Scientist: The target is the endoribonuclease YbeY from Spiroplasma: MKDLLEFNYQTDEDLIGYELLFNNLLKSTKEILKIDQILSLSVNYIDPLNSKELNNNYRGKDYVGDVISFPIDDDFGIYEQLGFKEIGDIFITFDEAQRKAQKYNHSIKEEMAWLFTHGLLHILGYDHETSEEDEKEMFELTNKILEKQNLEYIMPY

The starting nanobody, numbered sequentially like the target, is: QVKLQESGGGLVQPGGSLRLSCASSVPLFFIHLMGWYRQAPGKQRELVAGIISPRRPFYADSVKGRFTISRDDAKNTVFLQMNSLTTEDTAVYYCNAVAPDGYKLKPYWGQGTQVTVSS

In silico complex, binder last:
Amino acid sequence: MKDLLEFNYQTDEDLIGYELLFNNLLKSTKEILKIDQILSLSVNYIDPLNSKELNNNYRGKDYVGDVISFPIDDDFGIYEQLGFKEIGDIFITFDEAQRKAQKYNHSIKEEMAWLFTHGLLHILGYDHETSEEDEKEMFELTNKILEKQNLEYIMPY
Amino acid sequence: QVKLQESGGGLVQPGGSLRLSCASSVPLFFIHLMGWYRQAPGKQRELVAGIISPRRPFYADSVKGRFTISRDDAKNTVFLQMNSLTTEDTAVYYCNAVAPDGYKLKPYWGQGTQVTVSS
């Protein structure tokens, strides 16, 4: 049974071409982390105003985020009874990804792959904000996953 | 905070239909899941139907083929069309949402609407 990666398009850009890439990144992530469960999650493309609204209303931040992710705890075990595990939502602001790719001289494909993988690792429980060691582990893991898809992301610092 | 307001409950004869509505205080595209649970007197609250954003409905076996869940993003509202009702469908129906709260998704509940199926 396949993982359920749902794509929700709240903007007019034609972004359907990233669906295969993100599914492949999900498979690579599961392989590296040795995850056997059928996973269900969403990627939601939003505009900058909705991104800022999400950050402001739910996370206490007042800026446009390039990727925002919300993990889910299945308090009821309902989704596992349906044969999959809901793990959360990833919200991507394509306009902000374009701005970063241009600013740092990355391809948009590399930027999108990084954002999705980073958001995925967050909803799987990796968090770079708790220690320098956790931050390093998460970035190394993200790069390892991108390498399986023949992609490379170089931190601009 | 997500606030949910149910409407559309009432008294109906067996074989009849009702349409429940649940209005959200926030846009539905922020909400991971909207759904309906029900609780009959003396029984535990049970899943009826849900819709994982934006178009993935799921149903309890007892209501498949009779109930249809749908959403209207422009109205911030989810609907439950209930057809071919039986007395076994008598319950309080609660709207549920799983939505952002801080850094993760959490459940929110409405106050409920009574559905009574009686001759």

Colleague: All structures and binding outcomes here are computed predictions, not measurements.

Scientist: The first round changes the binder's proline 54 to glutamine in CDR2 and tyrosine 103 to aspartate in CDR3. Does this outperform the starting design?

Colleague: Pro54 lies against the target's Glu6 and Asn8, while Tyr103 touches its Arg59 and hydrogen-bonds to that residue's backbone. Yes, the variant is predicted to outperform it, and becomes the parent sequence. Gln54 only grazes the target's Asn8 and Gln10, but Asp103 forms a salt bridge with Arg59. Pairing opposite charges plausibly helps, though neither substitution is tested alone.

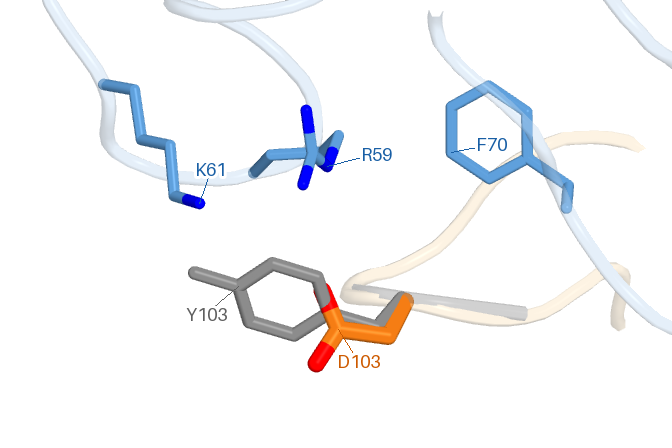
Tyrosine 103 to aspartate near the target's Arg59, Lys61 and Phe70, with the old side chain gray, the new one orange and target residues blue. In every panel, a dashed line is a polar contact in that particular model; the text goes by what most predictions agree on, which may be fewer bonds.

Scientist: Suppose the parent sequence acquires valine 98 to isoleucine and lysine 104 to arginine, both in CDR3. Which way would binding move?

Colleague: Val98 skims the target's Tyr79, and Lys104 makes a salt bridge with its Asp73. Predicted binding stays flat, so neither is kept. Ile98 reaches the target's Ile72 and Tyr79, and Arg104 preserves the charge pair, but the binder's Asp103 loses its salt bridge. Gains and losses may cancel.

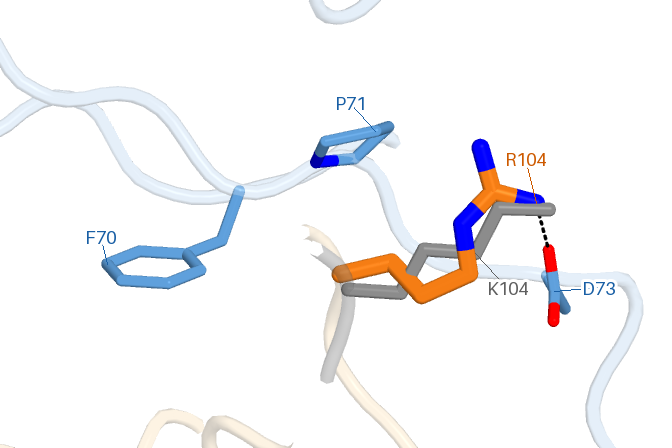
Lysine 104 to arginine beside the target's Phe70, Pro71 and Asp73.

Scientist: How would you classify arginine 55 to methionine in CDR2, together with aspartate 103 to leucine?

Colleague: Arg55 touches the target's Glu6 and hydrogen-bonds to its Phe7 backbone; Asp103 pairs with its Arg59. The combination is modelled as affinity-reducing and is dropped. Both replacements make only glancing contact. Greasy side chains cannot supply those polar interactions, which probably explains the decline, though either could be responsible.

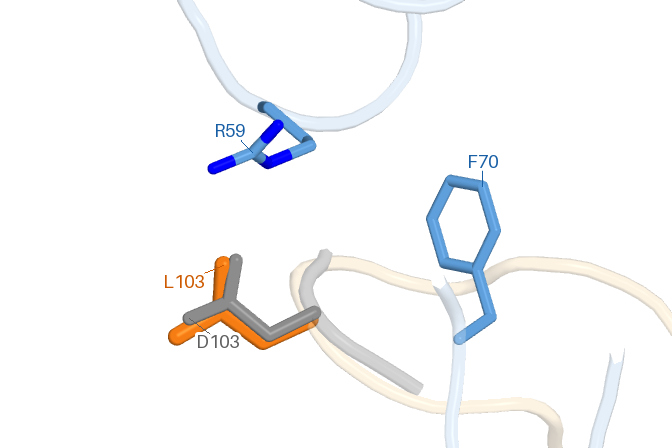
Aspartate 103 to leucine near the target's Arg59 and Phe70.

Scientist: What does phenylalanine 29 to isoleucine, in CDR1, do to affinity?

Colleague: Phe29 spreads across the target's Asn8, Gln10, Asn44, Ile46 and Phe91. The substitution raises predicted affinity and joins the parent sequence. Ile29 retains only Gln10. However, the binder's Phe30 trades the target's Phe91 for Glu53 and Tyr58, and the binder's Leu33 reaches the target's Ile78. A compact hydrophobic residue may let the rest of the loop settle better.

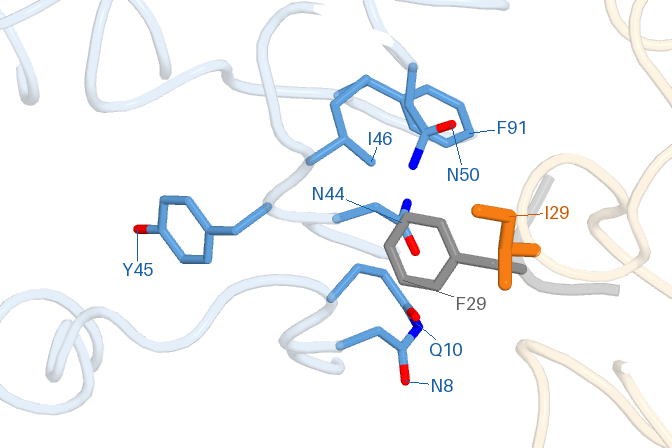
Phenylalanine 29 to isoleucine among target residues including Asn8, Gln10, Ile46 and Phe91.

Scientist: With phenylalanine 30 to tyrosine, next door, is binding tightened or loosened?

Colleague: Phe30 rests on the target's helical residues Asn50, Glu53, Leu54 and Tyr58. Seemingly neither, in the prediction, so Phe30 stays. Tyrosine adds hydrogen bonds to Asn50 and Glu53 but gives up Tyr58, and the binder's Phe58 leaves the target's Leu82. The new bonds may merely repay the cost of stripping water from polar groups.

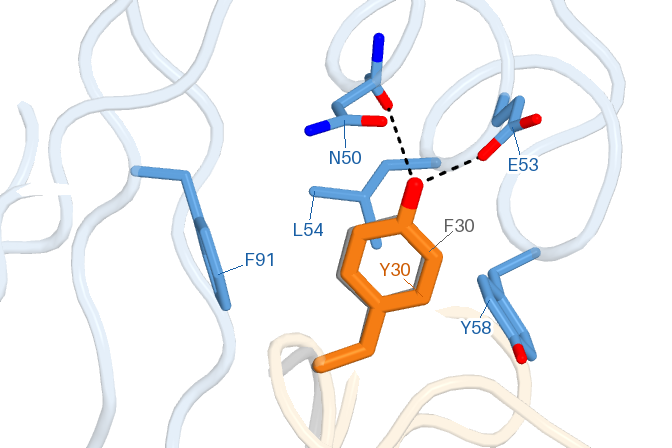
Phenylalanine 30 to tyrosine beside the target's Asn50, Glu53, Leu54 and Tyr58.

Scientist: Would I regret ordering phenylalanine 30 to tyrosine with aspartate 101 to glycine in CDR3?

Colleague: Phe30 has those same helical contacts, and Asp101 just brushes the target's Tyr58. Not really: expected binding is unchanged, and the parent sequence stands. Tyr30 again hydrogen-bonds to Asn50 and Glu53. Gly101 remains peripheral, while the binder's Gly102 loses its backbone hydrogen bond with the target's Tyr58. The aspartate appears dispensable here.

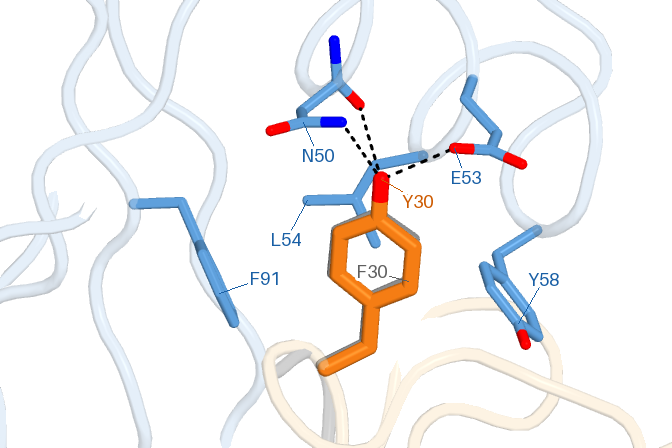
Phenylalanine 30 to tyrosine near the target's Asn50, Glu53, Leu54 and Phe91.

Scientist: Does combining phenylalanine 30 to tyrosine, leucine 33 to alanine in CDR1, and lysine 104 to arginine beat the parent sequence?

Colleague: Phe30 sits on the helix, Leu33 meets the target's Ile78, and Lys104 contacts its Pro71 and Asp73. No, they are predicted to perform alike, and nothing carries forward. Tyr30 makes its hydrogen bonds, Arg104 keeps the Asp73 salt bridge, and Ala33 only skims the target's Tyr79. The binder's Ile52 now touches Tyr79, perhaps compensating for the shortened side chain.

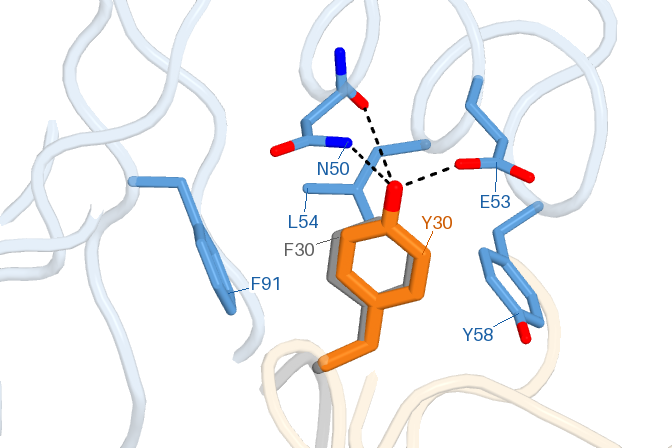
Phenylalanine 30 to tyrosine with the target's Asn50, Glu53, Leu54 and Tyr58.

Scientist: If the parent sequence takes phenylalanine 30 to proline and, in CDR2, arginine 56 to lysine, where does binding go?

Colleague: Phe30 covers the helical patch. Arg56 touches the target's Leu4, hydrogen-bonds to Ser40 and forms salt bridges with Glu6 and Glu86. Predicted binding goes sharply downward, so both are discarded. Pro30 retains only the target's Tyr58, and Lys56 finds no stable partner. Proline lacks the aromatic surface, and lysine lacks arginine's broad hydrogen-bonding head; either loss could matter.

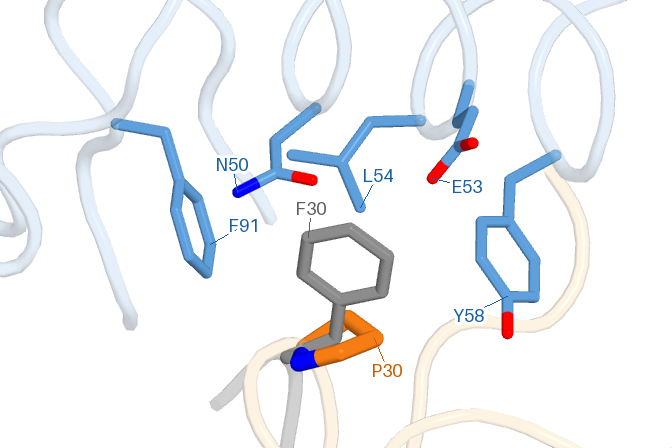
Phenylalanine 30 to proline near the target's Asn50, Glu53, Leu54 and Tyr58.

Scientist: How do you classify isoleucine 29 to phenylalanine, with arginine 55 to tyrosine and phenylalanine 58 to methionine in CDR2?

Colleague: Ile29 touches the target's Gln10, Arg55 now only skims its Glu6 and Asn8, and Phe58 lies against its Ile78 and Leu82. The set is computed to be strongly affinity-reducing and is left behind. Phe29 adds Asn50, Tyr55 stays marginal, and Met58 holds only Leu82. The binder's Phe30 and Leu33 lose the target's Tyr58 and Ile78, respectively. That fits the idea that a ring at 29 unsettles CDR1, but the other substitutions may contribute.

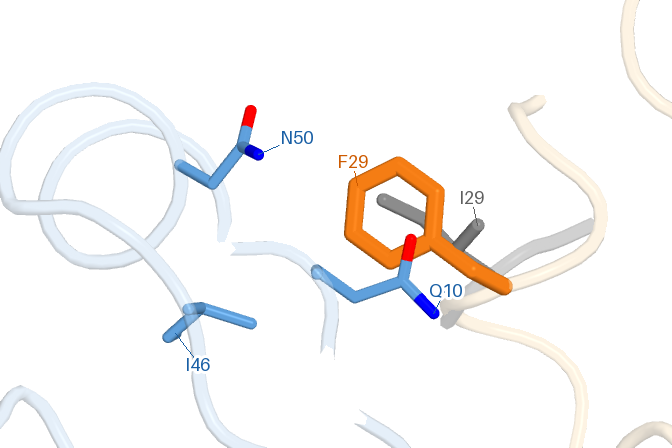
Isoleucine 29 to phenylalanine beside the target's Gln10, Ile46 and Asn50.

Scientist: What happens to affinity with phenylalanine 58 to leucine, plus proline 100 to glycine and glycine 102 to asparagine in CDR3?

Colleague: The binder's Phe58 contacts Ile78 and Leu82 on the target. Pro100 nestles against the target's Tyr58 and Phe70, and Gly102 bonds to that tyrosine, backbone to backbone. Predicted affinity falls a long way, and none is kept. Leu58 retains Leu82 and Asn102 keeps the backbone bond, but Gly100 scarcely reaches either aromatic ring. Losing proline's surface and rigidity is a plausible cause, though it is not isolated.

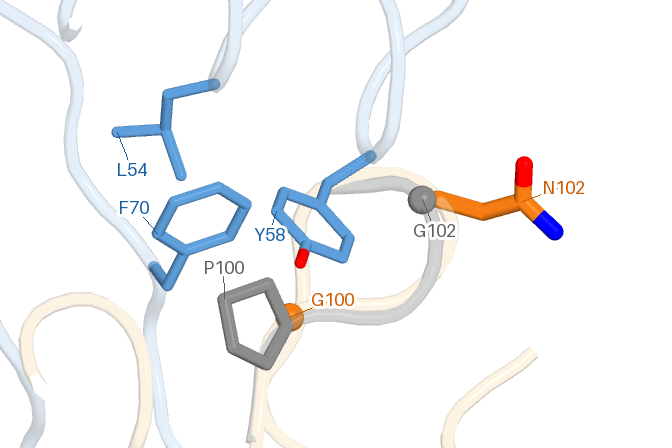
Proline 100 to glycine and glycine 102 to asparagine near the target's Leu54, Tyr58 and Phe70.

Scientist: Does phenylalanine 58 to valine, alone, tighten or loosen binding?

Colleague: That again replaces the ring against the target's Ile78 and Leu82. Neither, judging by the prediction, so Phe58 remains. Val58 hardly reaches Leu82, while the binder's Ser53 and Gln54 gain hydrogen bonds to the target's Asn8 and Asn44. The ring seems optional, suggesting that the large drops in the previous two rounds owe more to their other substitutions.

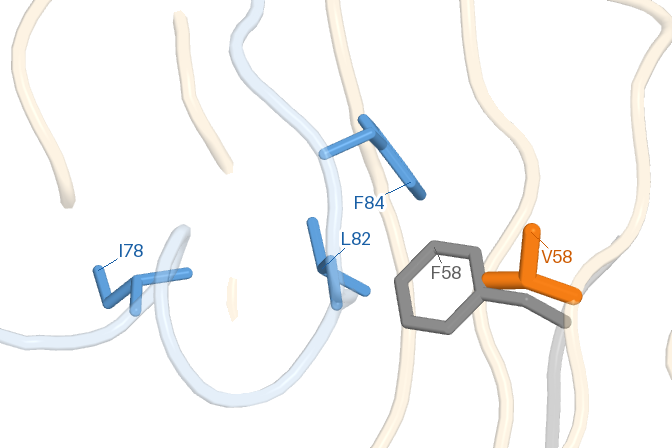
Phenylalanine 58 to valine near the target's Ile78, Leu82 and Phe84.

Scientist: Would I regret ordering leucine 33 to alanine, proline 57 to isoleucine in CDR2, and aspartate 101 to glycine together?

Colleague: Leu33 touches the target's Ile78, Pro57 has no lasting contact, and Asp101 brushes the target's Tyr58. No, predicted binding improves, and all three enter the parent sequence. Ala33 and Ile57 make no persistent contact, Gly101 stays marginal, and some neighboring interactions disappear. The contacts do not explain this gain. Altered loop shape might, but no single substitution can take the credit.

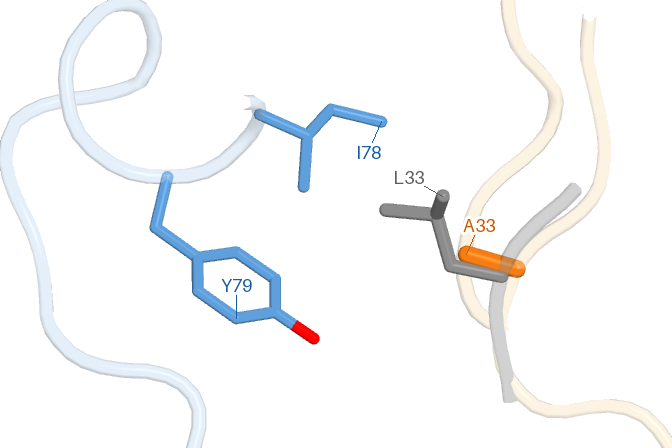
Leucine 33 to alanine near the target's Ile78 and Tyr79.

Scientist: Does phenylalanine 30 to tyrosine outperform this new parent sequence?

Colleague: Here Phe30 touches the target's Asn50, Glu53 and Leu54. No, their predicted binding is similar, and Phe30 stays. Tyr30 keeps those contacts and hydrogen-bonds to Asn50 and Glu53. The ring seems to do the work, with the hydroxyl adding little overall.

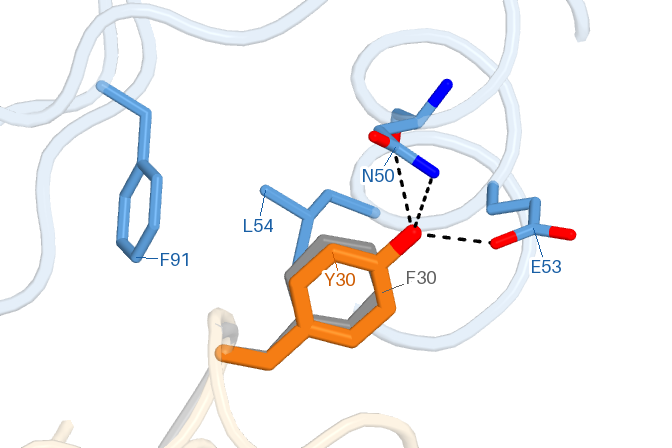
Phenylalanine 30 to tyrosine beside the target's Asn50, Glu53, Leu54 and Phe91.

Scientist: Which way would binding move with phenylalanine 30 to tyrosine, arginine 56 to glycine and valine 98 to proline?

Colleague: Phe30 lies on the helix, Arg56 bridges the target's Glu6 and Glu86, and Val98 now touches its Phe76. Steeply downward in the prediction, so the set is dropped. The nanobody adopts a different pose: Tyr30 meets the target's Leu54 and Phe91, Gly56 loses contact, and Pro98 grazes its Pro71. Since tyrosine alone is tolerated, the likelier causes are the missing salt bridges or proline distorting CDR3.

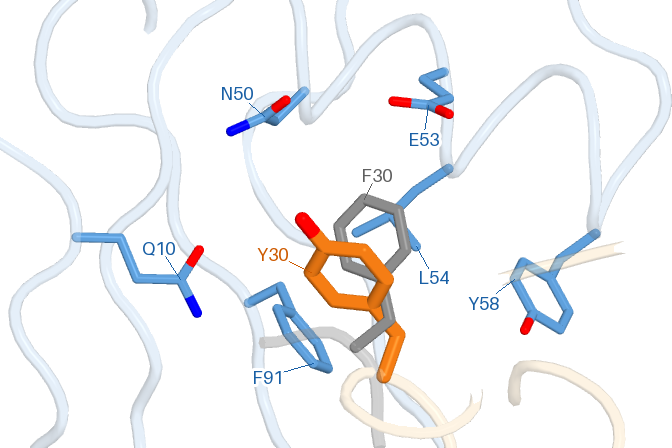
Phenylalanine 30 to tyrosine among target residues including Leu54, Tyr58 and Phe91.

Scientist: Is phenylalanine 30 to leucine with glycine 101 to asparagine enhancing, reducing or neutral?

Colleague: Phe30 spans the target's Asn50, Glu53 and Leu54, while Gly101 skims its Tyr58. The pair is predicted to be strongly affinity-reducing and is not kept. Leu30 holds only Leu54, Asn101 remains peripheral, and the binder's Gln54 loses its hydrogen bond to the target's Gln10. Leucine may cover too little of the helix, though asparagine could also disturb CDR3.

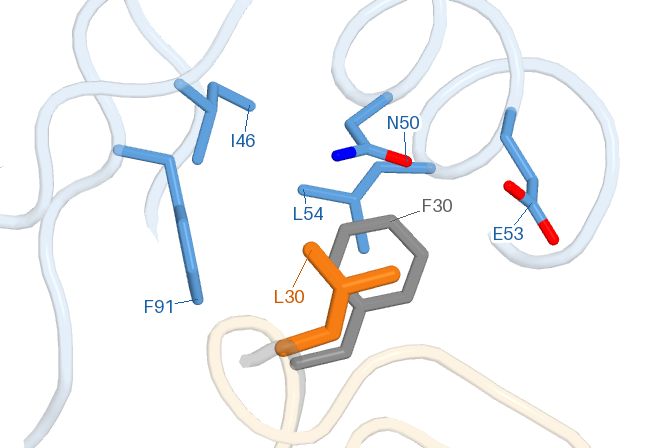
Phenylalanine 30 to leucine near the target's Asn50, Glu53 and Leu54.

Scientist: And what does isoleucine 29 to asparagine do to affinity?

Colleague: Ile29 leans on the target's Gln10. The substitution reduces predicted affinity, so isoleucine stays. Asn29 hydrogen-bonds to Gln10, but the binder's Gln54 loses its own bond to that residue, and its His32 loses close contact with the target's Glu86. Asparagine may simply compete for an existing partner while giving up hydrophobic surface.

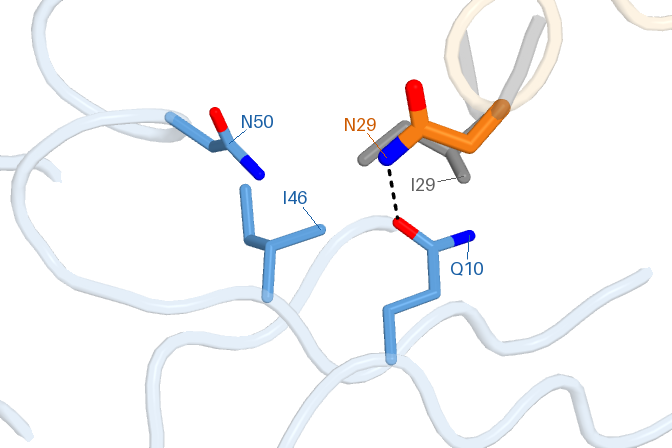
Isoleucine 29 to asparagine beside the target's Gln10, Ile46 and Asn50.

Scientist: Which design is best overall?

Colleague: The parent sequence from round twelve, with Ile29, Ala33, Gln54, Ile57, Gly101 and Asp103. Its interface is confidently modelled, and it is predicted to bind far better than the start: QVKLQESGGGLVQPGGSLRLSCASSVPLIFIHAMGWYRQAPGKQRELVAGIISQRRIFYADSVKGRFTISRDDAKNTVFLQMNSLTTEDTAVYYCNAVAPGGDKLKPYWGQGTQVTVSS

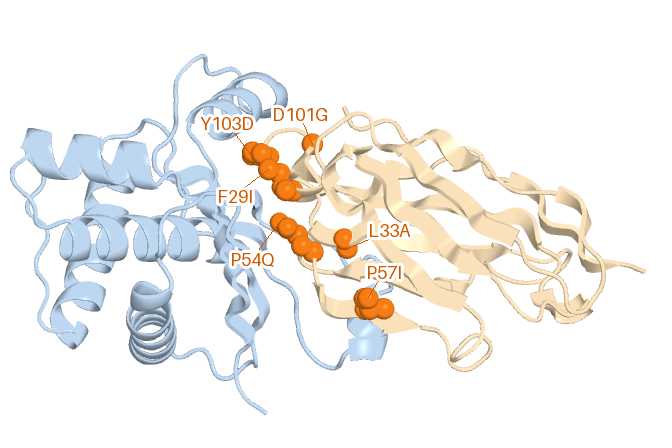
The final complex, with the target pale blue, the binder pale orange and side chains that differ from the start as orange spheres.

Scientist: So what does this target want from a binder?

Colleague: In CDR1, the predictions favor compact, hydrophobic isoleucine at 29 beside the target's Gln10, and phenylalanine or tyrosine at 30 against its Asn50, Glu53 and Leu54. In CDR2, they favor polar residues at 53 to 55 along the strand carrying the target's Asn8, and Arg56 between its Glu6 and Glu86. In CDR3, they favor Pro100 against the target's Tyr58 and Phe70, and a positive charge at 104 for its Asp73. The binder's His32 hydrogen-bonds to the target's Tyr79, Glu86 and Asp89, and its Leu105 lies against Phe70 and Ile72, though neither is ever varied. Binder positions 33 and 58 tolerate smaller side chains.

The predictions argue against phenylalanine or asparagine at 29. They also caution against losing the ring at 30, Arg56 or Pro100, although that evidence comes from combined substitutions.